Engineer: I have two chains to work with. The target is heavy metal-associated isoprenylated plant protein 47, from commelinids, and the stretch shown may be only one domain of it.

Target sequence: MKKEVVIKVQMNCDKCRRKAMKLAASADGVDSVKIDGEDKNQLVVVGEGVDPVILTGILRKKIGSSDIVKVEEKKKDDGEKKSEEPKIEPIAWYHYTPECCA

Starting nanobody: QVQLVESVGGLVQPGDSLRLSCAASGPTSSINAMAWFRQVPGKEREFVSHILPDLGPYYADSVEGRFTISRDSAKRTVYLQMNTLAPEDTAAYYCAANTSLSWSRDNSDYYDSWGQGTLVTVSS

Predicted complex (target, then binder):
Amino acid sequence: MKKEVVIKVQMNCDKCRRKAMKLAASADGVDSVKIDGEDKNQLVVVGEGVDPVILTGILRKKIGSSDIVKVEEKKKDDGEKKSEEPKIEPIAWYHYTPECCA
Amino acid sequence: QVQLVESVGGLVQPGDSLRLSCAASGPTSSINAMAWFRQVPGKEREFVSHILPDLGPYYADSVEGRFTISRDSAKRTVYLQMNTLAPEDTAAYYCAANTSLSWSRDNSDYYDSWGQGTLVTVSS
């Protein structure tokens, strides 16, 4: 049974986003991983037998604050994949956030 | 950009072993995953195996148990050890890497850097 798991992760730079992708991609059962969301702060993981709680725990330990946003079962999909989303509203950081996940 | 250079393939007999290597250069810190694909002329490119920078190999069913992917941690080099080769393994073998923020483990469209390909022929 394939699941789509969306996890909101505090990832402030592309280095941290790539690290998060690598951690998710190494989890058992993962078929695909992408960074999504307006601020590139959502990790979308699709796979069979993916455990959202275990994965979120790893991300919290290795990357930063992480919360499960959605867990959805996929039965048979016709996954197309790419959407052209205009990113019109940048959000300024008003907090002391590390620039490179440190 | 990331550049991938594959080792020379070869002509071997059924049952033989062969080891391919793929060396990455350029901005290799942007690599999220590396993989091997193969292609028989006139057919679609077929996933063979992938590995993440640390550990996490995955294999297509057709090669599991016979092929082993590994990585040299001191070099940005990935290896494919092919054992018990059969004529159906004859193909051009390609090394590939993903450097974007969207990845799928066995779909070649999600790999954005490619080597030149190297021919492995299993005669017989």

How does this design sit on the target?

Analyst: Residues are counted straight along each chain, so the nanobody numbers follow no antibody scheme. The binder lies across a helix and a neighbouring strand of the target. From its first loop, the backbones of Ser30 and Ile31 hydrogen-bond to the target's Arg18 and Lys22, and Asn32 touches both. Leu52, in the second loop, rests on the target's Ala25. The third loop does the most: Thr99's backbone hydrogen-bonds to Arg18, Leu101 covers Arg17, Met21 and Ile35, Trp103 covers Ala25, Ser32 and Val33, and Arg105 forms a salt bridge with Asp31. Leu101, Trp103 and Arg105 also pair backbone to backbone with the strand. All of this is computed: the structures are model-generated, and binding is predicted by scoring their interfaces, not measured.

Engineer: Take Leu101Tyr with Ser104Asn. Leu101 has the contacts you describe, while Ser104 only grazes the target's Asp31 and Ser32. With respect to the target, does this variant bind more tightly than the working design?

Analyst: Yes, it is predicted to bind far more tightly, and both mutations are carried forward. Tyr101 keeps the old contacts, adds a hydrogen bond to the target's Asp14, and reaches Arg18 and Lys40. Asn104 now packs against Ser32. Tyrosine probably suits this spot because it is both broad and polar, though the two mutations aren't separated here.

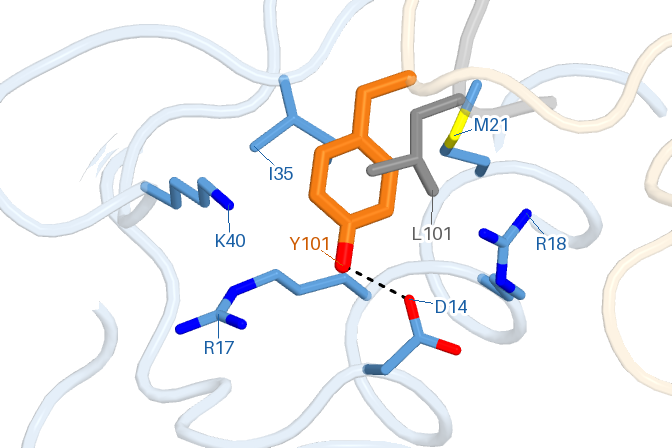
Close-up of Leu101Tyr, with the old side chain in gray, the new one in orange, and target residues including Asp14, Arg17, Arg18 and Ile35 in blue. Throughout, dashed lines are the polar contacts of just the one model drawn; the discussion ignores those that don't recur across predictions.

Engineer: Next, Thr99Ala with Tyr110Asn. Thr99 holds Arg18 through its backbone, and Tyr110 has no steady contact with the target. Does the pair weaken binding?

Analyst: Yes, by a wide margin in the prediction, so the working design stays. The model finds no placement it can trust, which leaves no new contacts to read. The loss is hard to explain, since Thr99's contact doesn't come from its side chain.

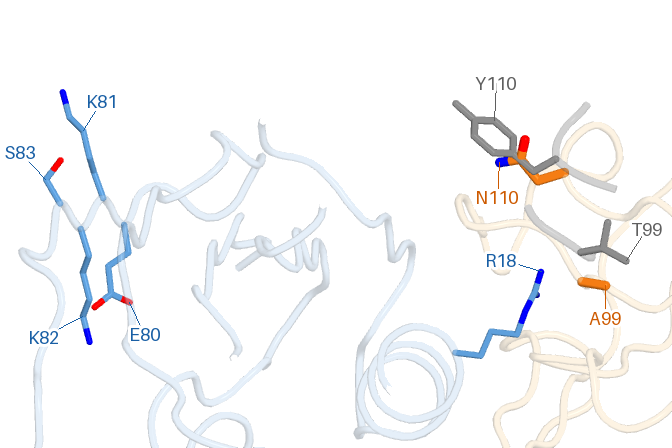
Close-up of Thr99Ala and Tyr110Asn, with target residues Arg18, Glu80, Lys81, Lys82 and Ser83.

Engineer: Now Ile31Tyr with Leu52Tyr. In the working design Ile31 just brushes the target's Lys22, and Leu52 sits on Ala25. Does this variant gain or lose affinity for the target?

Analyst: It is predicted to lose a great deal, and neither mutation is kept. Again no reliable pose emerges. Two bulky tyrosines may not fit together here, but the contacts can't confirm that or say which one matters.

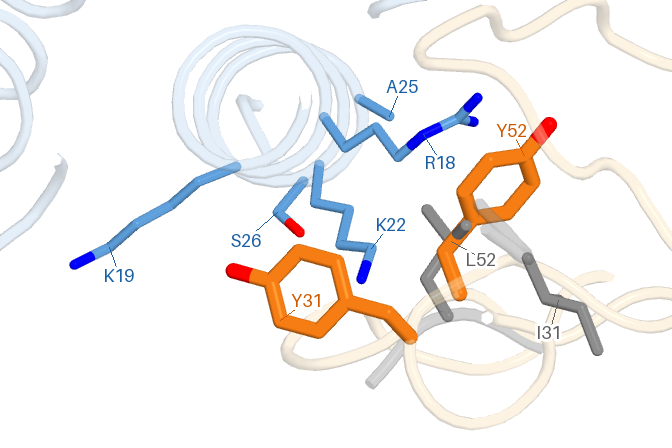
Close-up of Ile31Tyr and Leu52Tyr, laid onto the earlier design's pose, with target residues Arg18, Lys19, Lys22, Ala25 and Ser26.

Engineer: Consider Tyr101Gln with Tyr110Phe. Tyr101 bonds to Asp14, covers Arg17, Arg18, Met21, Ile35 and Lys40, and pairs with the strand. Tyr110 still touches nothing steadily. Is predicted binding lower or higher?

Analyst: Much lower, so the working design is unchanged. Gln101 keeps only Met21, Ile35 and the backbone pairing. Elsewhere, Asn32 loses its hydrogen bond to Arg18 and Arg105 its salt bridge with Asp31, while Ser29's backbone gains a bond to Lys22. Glutamine is polar but lacks the aromatic ring, which likely costs it coverage.

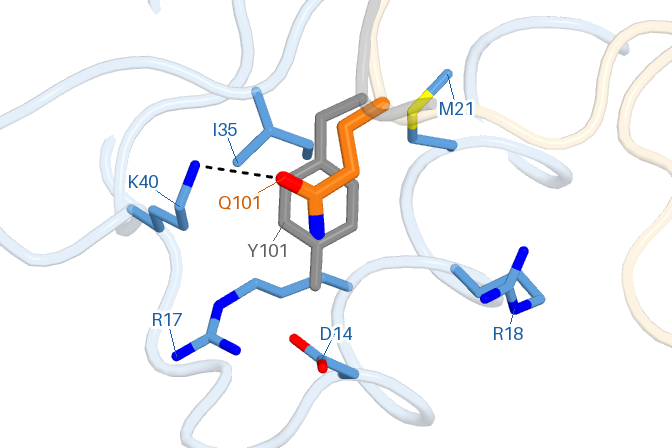
Close-up of Tyr101Gln, with target residues Asp14, Arg17, Arg18, Met21, Ile35 and Lys40.

Engineer: What about Asp109Ser with Tyr110Phe? Neither old residue has a steady target contact. Classify the effect on binding as increased, decreased or unchanged.

Analyst: Essentially unchanged, as predicted, and the pair is not adopted. Ser109 and Phe110 don't touch the target steadily either, which probably explains the flat result. Small gains appear elsewhere: Ile31's backbone bonds to Lys22, and Asn32 packs on Met21.

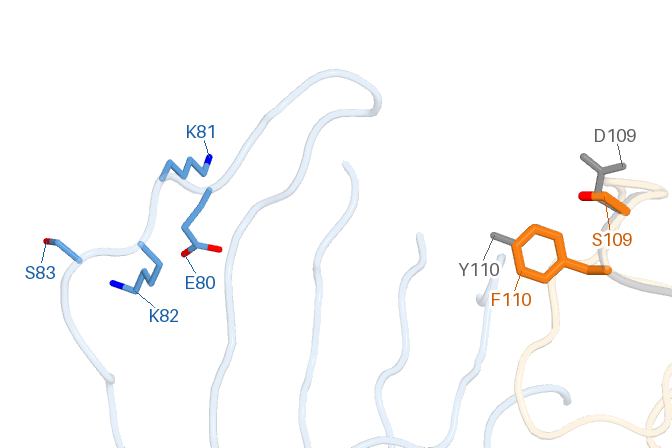
Close-up of Asp109Ser and Tyr110Phe, with target residues Glu80, Lys81, Lys82 and Ser83.

Engineer: Then Ile31Glu with Tyr101Gly. Ile31 lies lightly by Lys22, and Tyr101 has its full set of contacts. Does the variant bind more tightly than the working design?

Analyst: No, it is predicted to bind far more weakly, and the working design stands. The model can't place it with confidence. Glycine has no side chain to replace tyrosine's contacts, a likely part of the loss. Glu31 carries a charge opposite to Lys22's, but its own effect can't be separated.

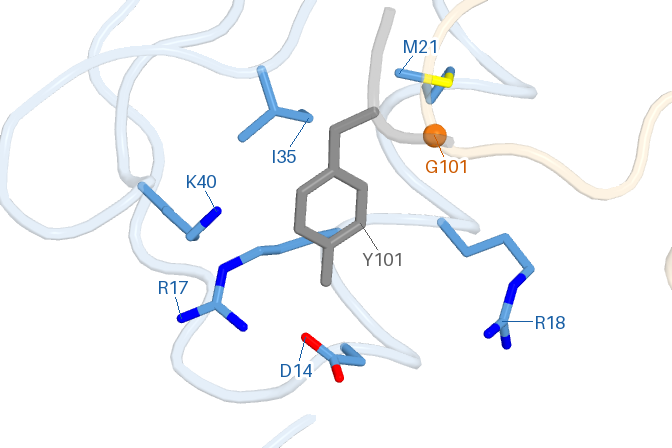
Close-up of Tyr101Gly, with target residues Asp14, Arg17, Arg18, Met21, Ile35 and Lys40.

Engineer: Try Leu52Phe with Ser102Asp. Leu52 packs on Ala25, and Ser102 lightly meets the target's Met21, Val33 and Lys34. Does this weaken binding?

Analyst: No, the prediction is that it strengthens it, and both mutations join the working design. Phe52 covers Lys22 as well as Ala25, and Asp102 packs on Lys34. Asn32 also picks up Met21. A larger ring at 52 and a negative charge beside a lysine at 102 are plausible reasons, with the credit shared.

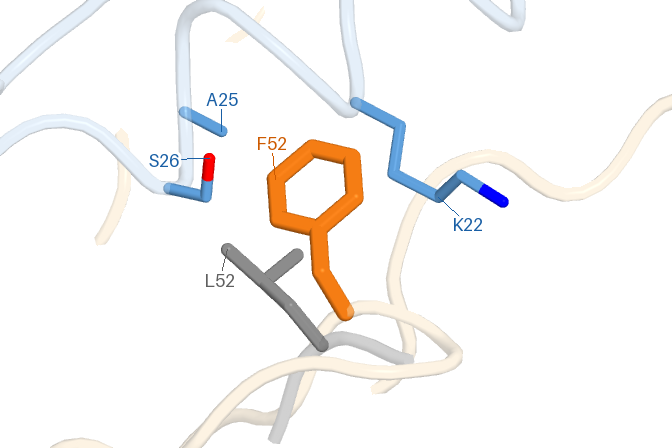
Close-up of Leu52Phe, with target residues Lys22, Ala25 and Ser26.

Engineer: Next is Phe52Tyr with Trp103Tyr. Phe52 covers Lys22 and Ala25. Trp103 covers Ala25, Asp31's neighbours Ser32 and Val33, and pairs with Val33 through its backbone. Does the variant gain or lose affinity?

Analyst: It is predicted to lose affinity, plainly though not drastically, so neither mutation is kept. Tyr52 holds the same contacts as Phe52. Tyr103 keeps Ala25 and the backbone pairing but no longer packs on Ser32 or Val33. The smaller ring at 103 is the likelier cause, though the pair isn't split.

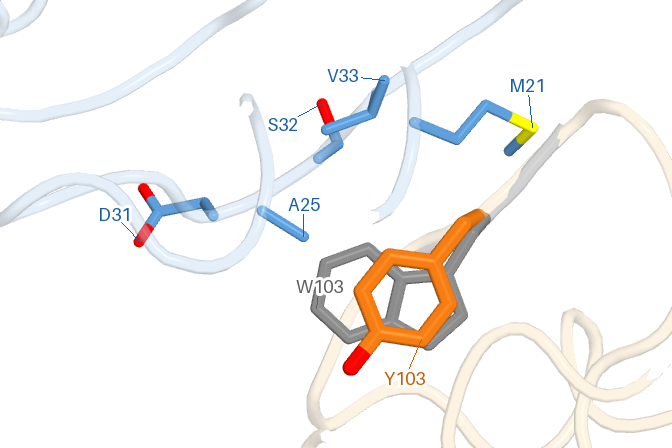
Close-up of Trp103Tyr, with target residues Met21, Ala25, Asp31, Ser32 and Val33.

Engineer: Now Tyr101Leu with Asn104Ser, which restores the starting residues at both positions. Tyr101 currently bonds to Asp14, packs on Arg17, Arg18, Ile35 and Lys40, and pairs with Ile35. Asn104 packs on Ser32. Is predicted binding lower or higher?

Analyst: Much lower, and the working design keeps Tyr101 and Asn104. Leu101 regains Met21 and holds Arg17, Ile35 and the backbone pairing, but Asp14, Arg18 and Lys40 are lost. Ser104 only skims the strand, and Asn32 loses Met21. Leucine can't make a side-chain hydrogen bond, which fits the loss of Asp14.

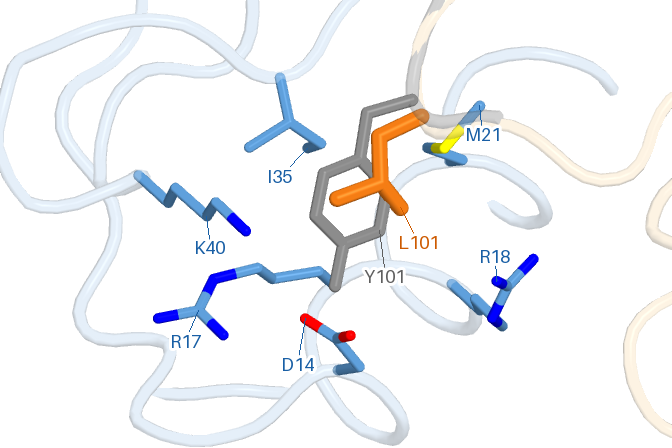
Close-up of Tyr101Leu, with target residues Asp14, Arg17, Arg18, Met21, Ile35 and Lys40.

Engineer: Take Tyr101Phe with Arg105Ala. Tyr101's contacts are as you've just described, and Arg105 packs on Asp31, with a salt bridge and a backbone pairing. How would you classify the effect on binding?

Analyst: Strongly decreased, by prediction, and the working design stays put. Phe101 still packs on Asp14, Arg17, Arg18 and Ile35 but has no hydrogen bond to Asp14 and misses Lys40. Ala105 retains only the backbone pairing. The whole pose shifts, and Trp103 loses Ser32. Losing polar and charged contacts together probably hurts, but the shares are unknown.

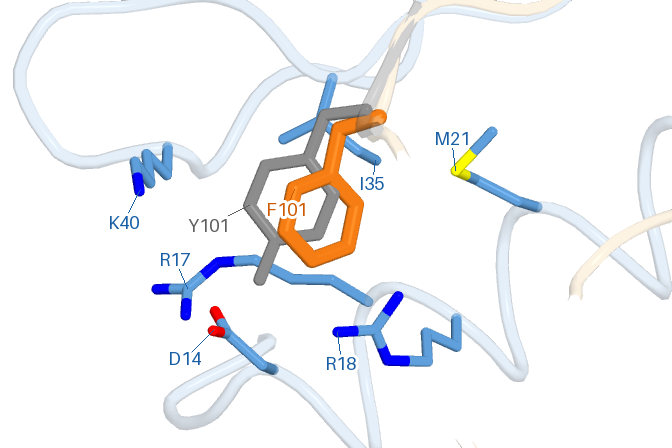
Close-up of Tyr101Phe, with target residues Asp14, Arg17, Arg18, Met21, Ile35 and Lys40.

Engineer: Then Pro53Ser with Tyr111Phe. Pro53 only skims Lys22, and Tyr111 has no steady target contact. Does the variant bind more tightly than the working design?

Analyst: Yes, it is predicted to bind more tightly, and both mutations are carried forward. Ser53 now packs on Lys22, while Phe111 still makes no steady contact. Nearby, Phe52 adds Met21 and Trp103 adds Asp31. The small polar serine may sit more comfortably by the lysine, but the pair isn't resolved.

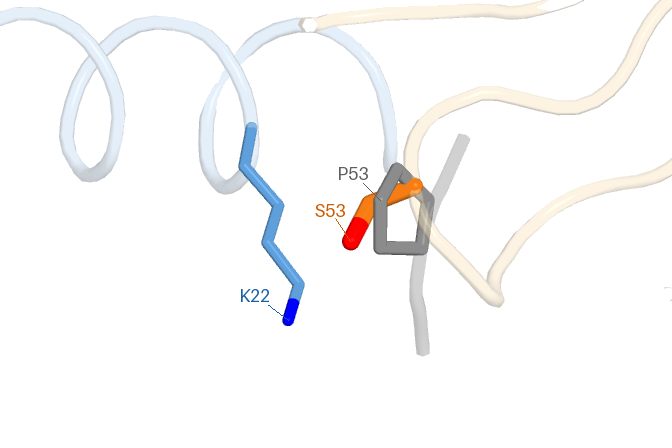
Close-up of Pro53Ser, with target residue Lys22.

Engineer: Next, Ser29Glu with Tyr101Asp. Ser29 grazes Arg18, and Tyr101 keeps its contacts with Asp14, Arg17, Arg18, Ile35 and Lys40. Does this weaken binding?

Analyst: Yes, severely in the prediction, so nothing changes in the working design. Asp101 forms a salt bridge with Lys40 and keeps Ile35, including the backbone pairing, but loses the rest. Glu29 still only grazes Arg18. Asn32 drops both Arg18 and Met21, and Thr99's backbone bond to Arg18 goes. One new charge pair apparently doesn't make up for the lost aromatic surface.

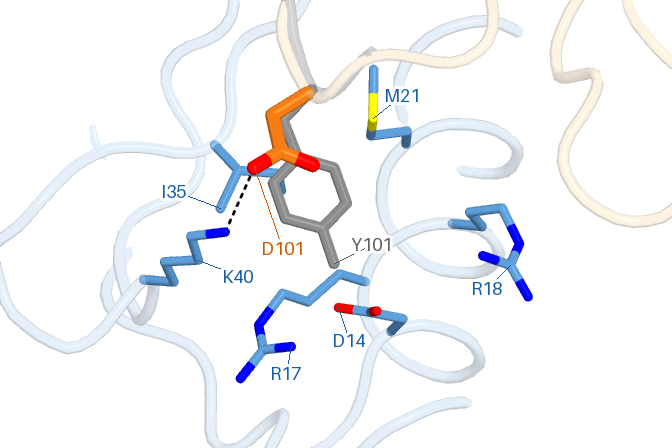
Close-up of Tyr101Asp, with target residues Asp14, Arg17, Arg18, Met21, Ile35 and Lys40.

Engineer: And Tyr101Glu with Asn104Ser? The old Tyr101 contacts are the same, and Asn104 packs on Ser32. Does the variant gain or lose affinity?

Analyst: It is predicted to lose a lot, and the working design remains. Glu101 forms salt bridges with Arg17 and Lys40 and touches Ile35, but loses the backbone pairing and brings its negative charge near Asp14's. That repulsion is a likely cost. Ser104 packs on Ser32 and its side chain bonds to Asp31's backbone. Asp102 gains a bond to Ile35's backbone and Trp103 gains Met21, yet the backbone bonds from Ser30 and Thr99 to Arg18 vanish, as does Leu55's packing on Lys22.

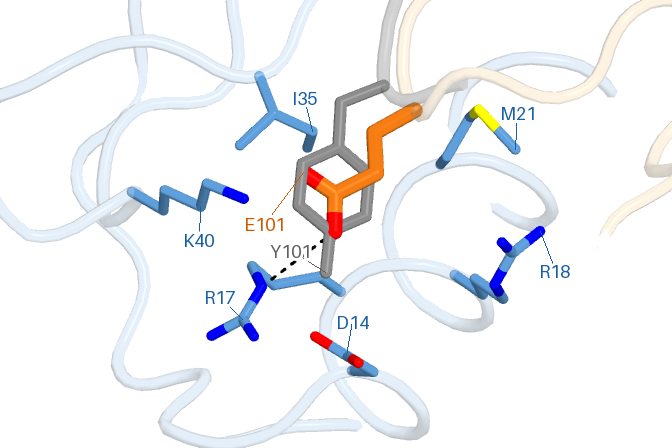
Close-up of Tyr101Glu, with target residues Asp14, Arg17, Arg18, Met21, Ile35 and Lys40.

Engineer: Consider Asn32Asp with Asp102Phe. Asn32 hydrogen-bonds to Arg18 and packs on Met21, and Asp102 packs on Lys34. Is predicted binding lower or higher?

Analyst: Much lower, so both old residues stay. Asp32 makes a salt bridge with Arg18 but loses Met21, and Phe102 still packs on Lys34. The pose shifts: Tyr101 gains Met21, while Leu55 loses Lys22 and Arg105 no longer packs on Asp31. Phenylalanine gives up the negative charge near Lys34, which may contribute, but the contacts don't fully explain so large a drop.

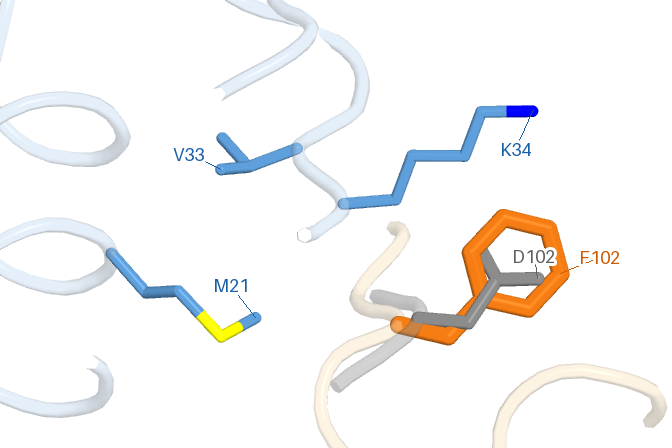
Close-up of Asp102Phe, with target residues Met21, Val33 and Lys34.

Engineer: What does Thr99Pro with Asp102Glu do? Thr99's backbone bonds to Arg18, and Asp102 packs on Lys34. Increased, decreased or unchanged?

Analyst: Strongly decreased, according to the prediction, and the working design holds. No dependable pose is found. Proline stiffens the backbone where Thr99 makes its contact, a plausible cause. Glu102 keeps the negative charge, and its separate effect is unknown.

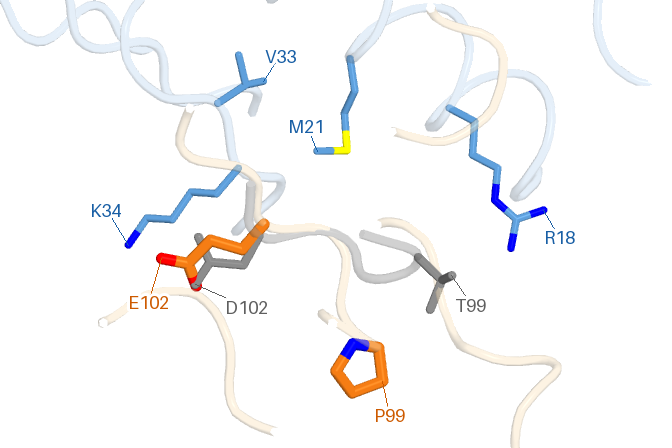
Close-up of Thr99Pro and Asp102Glu, with target residues Arg18, Met21, Val33 and Lys34.

Engineer: Now Ser29Asp with Trp103Glu. Ser29 grazes Arg18. Trp103 covers Ala25, Asp31, Ser32 and Val33 and pairs with Val33. Does the variant bind more tightly than the working design?

Analyst: No, binding is predicted to be far weaker, and neither mutation is adopted. The model has no confident placement for it. Glutamate removes a large aromatic surface and brings a negative charge towards Asp31, probably a poor exchange, though Ser29Asp is untested alone.

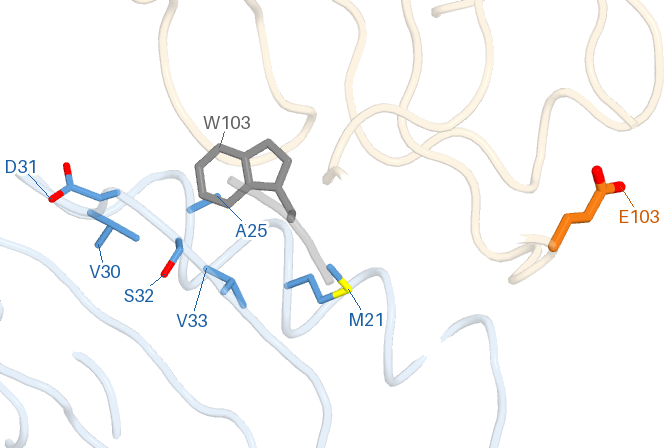
Close-up of Trp103Glu, laid onto the earlier design's pose, with target residues Met21, Ala25, Val30, Asp31, Ser32 and Val33.

Engineer: So where does the working design end up?

Analyst: The best design is the one that gained Pro53Ser and Tyr111Phe, on top of Leu101Tyr, Ser104Asn, Leu52Phe and Ser102Asp. It is predicted to bind far more tightly than the start.

Final design: QVQLVESVGGLVQPGDSLRLSCAASGPTSSINAMAWFRQVPGKEREFVSHIFSDLGPYYADSVEGRFTISRDSAKRTVYLQMNTLAPEDTAAYYCAANTSYDWNRDNSDYFDSWGQGTLVTVSS

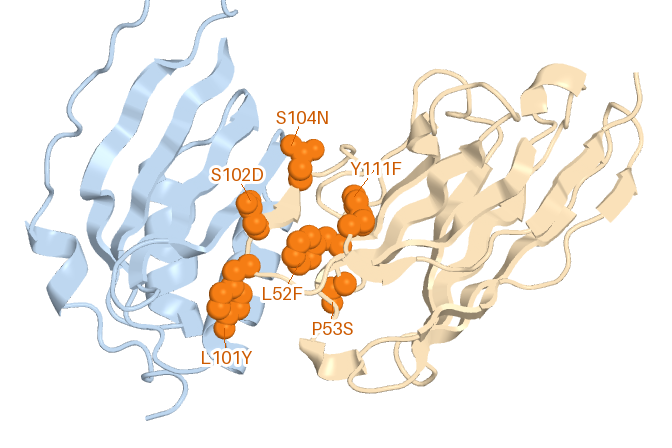
The whole final complex, with the target in pale blue, the binder in pale orange, and the side chains that differ from the start as orange spheres.

Engineer: What does this target want from a binder?

Analyst: The predictions favor a third loop that lies along the strand from Asp31 to Ile35 and also reaches the helix. Position 101 carries the most evidence. It wants tyrosine, both aromatic and able to hydrogen-bond; every variant with leucine, glutamine, glycine, phenylalanine, aspartate or glutamate there fares far worse, though always with a second mutation alongside. A salt bridge alone doesn't rescue it.

Position 103 favors tryptophan's broad surface: the variant with tyrosine loses ground and the one with glutamate loses much more. Arg105 matches Asp31's charge, and removing it is unpromising, though that was tried only together with Tyr101Phe. Asn104 arrives with Tyr101, so its own value is uncertain.

Around the helix, an aromatic at 52 suits Lys22 and Ala25. Phenylalanine is the safer choice, as tyrosine appears only in losing pairs. Ser53 and Asp54 also meet Lys22, the latter through a salt bridge. Asp102 seems to suit Lys34, and Asn32 and Thr99 are best left alone, with the same caution about paired mutations. Positions 109 to 111 make no steady contact, so changes there promise little; Asp109Ser with Tyr110Phe is neutral.

Above all, avoid trading the aromatics at 101 and 103 for small or acidic side chains.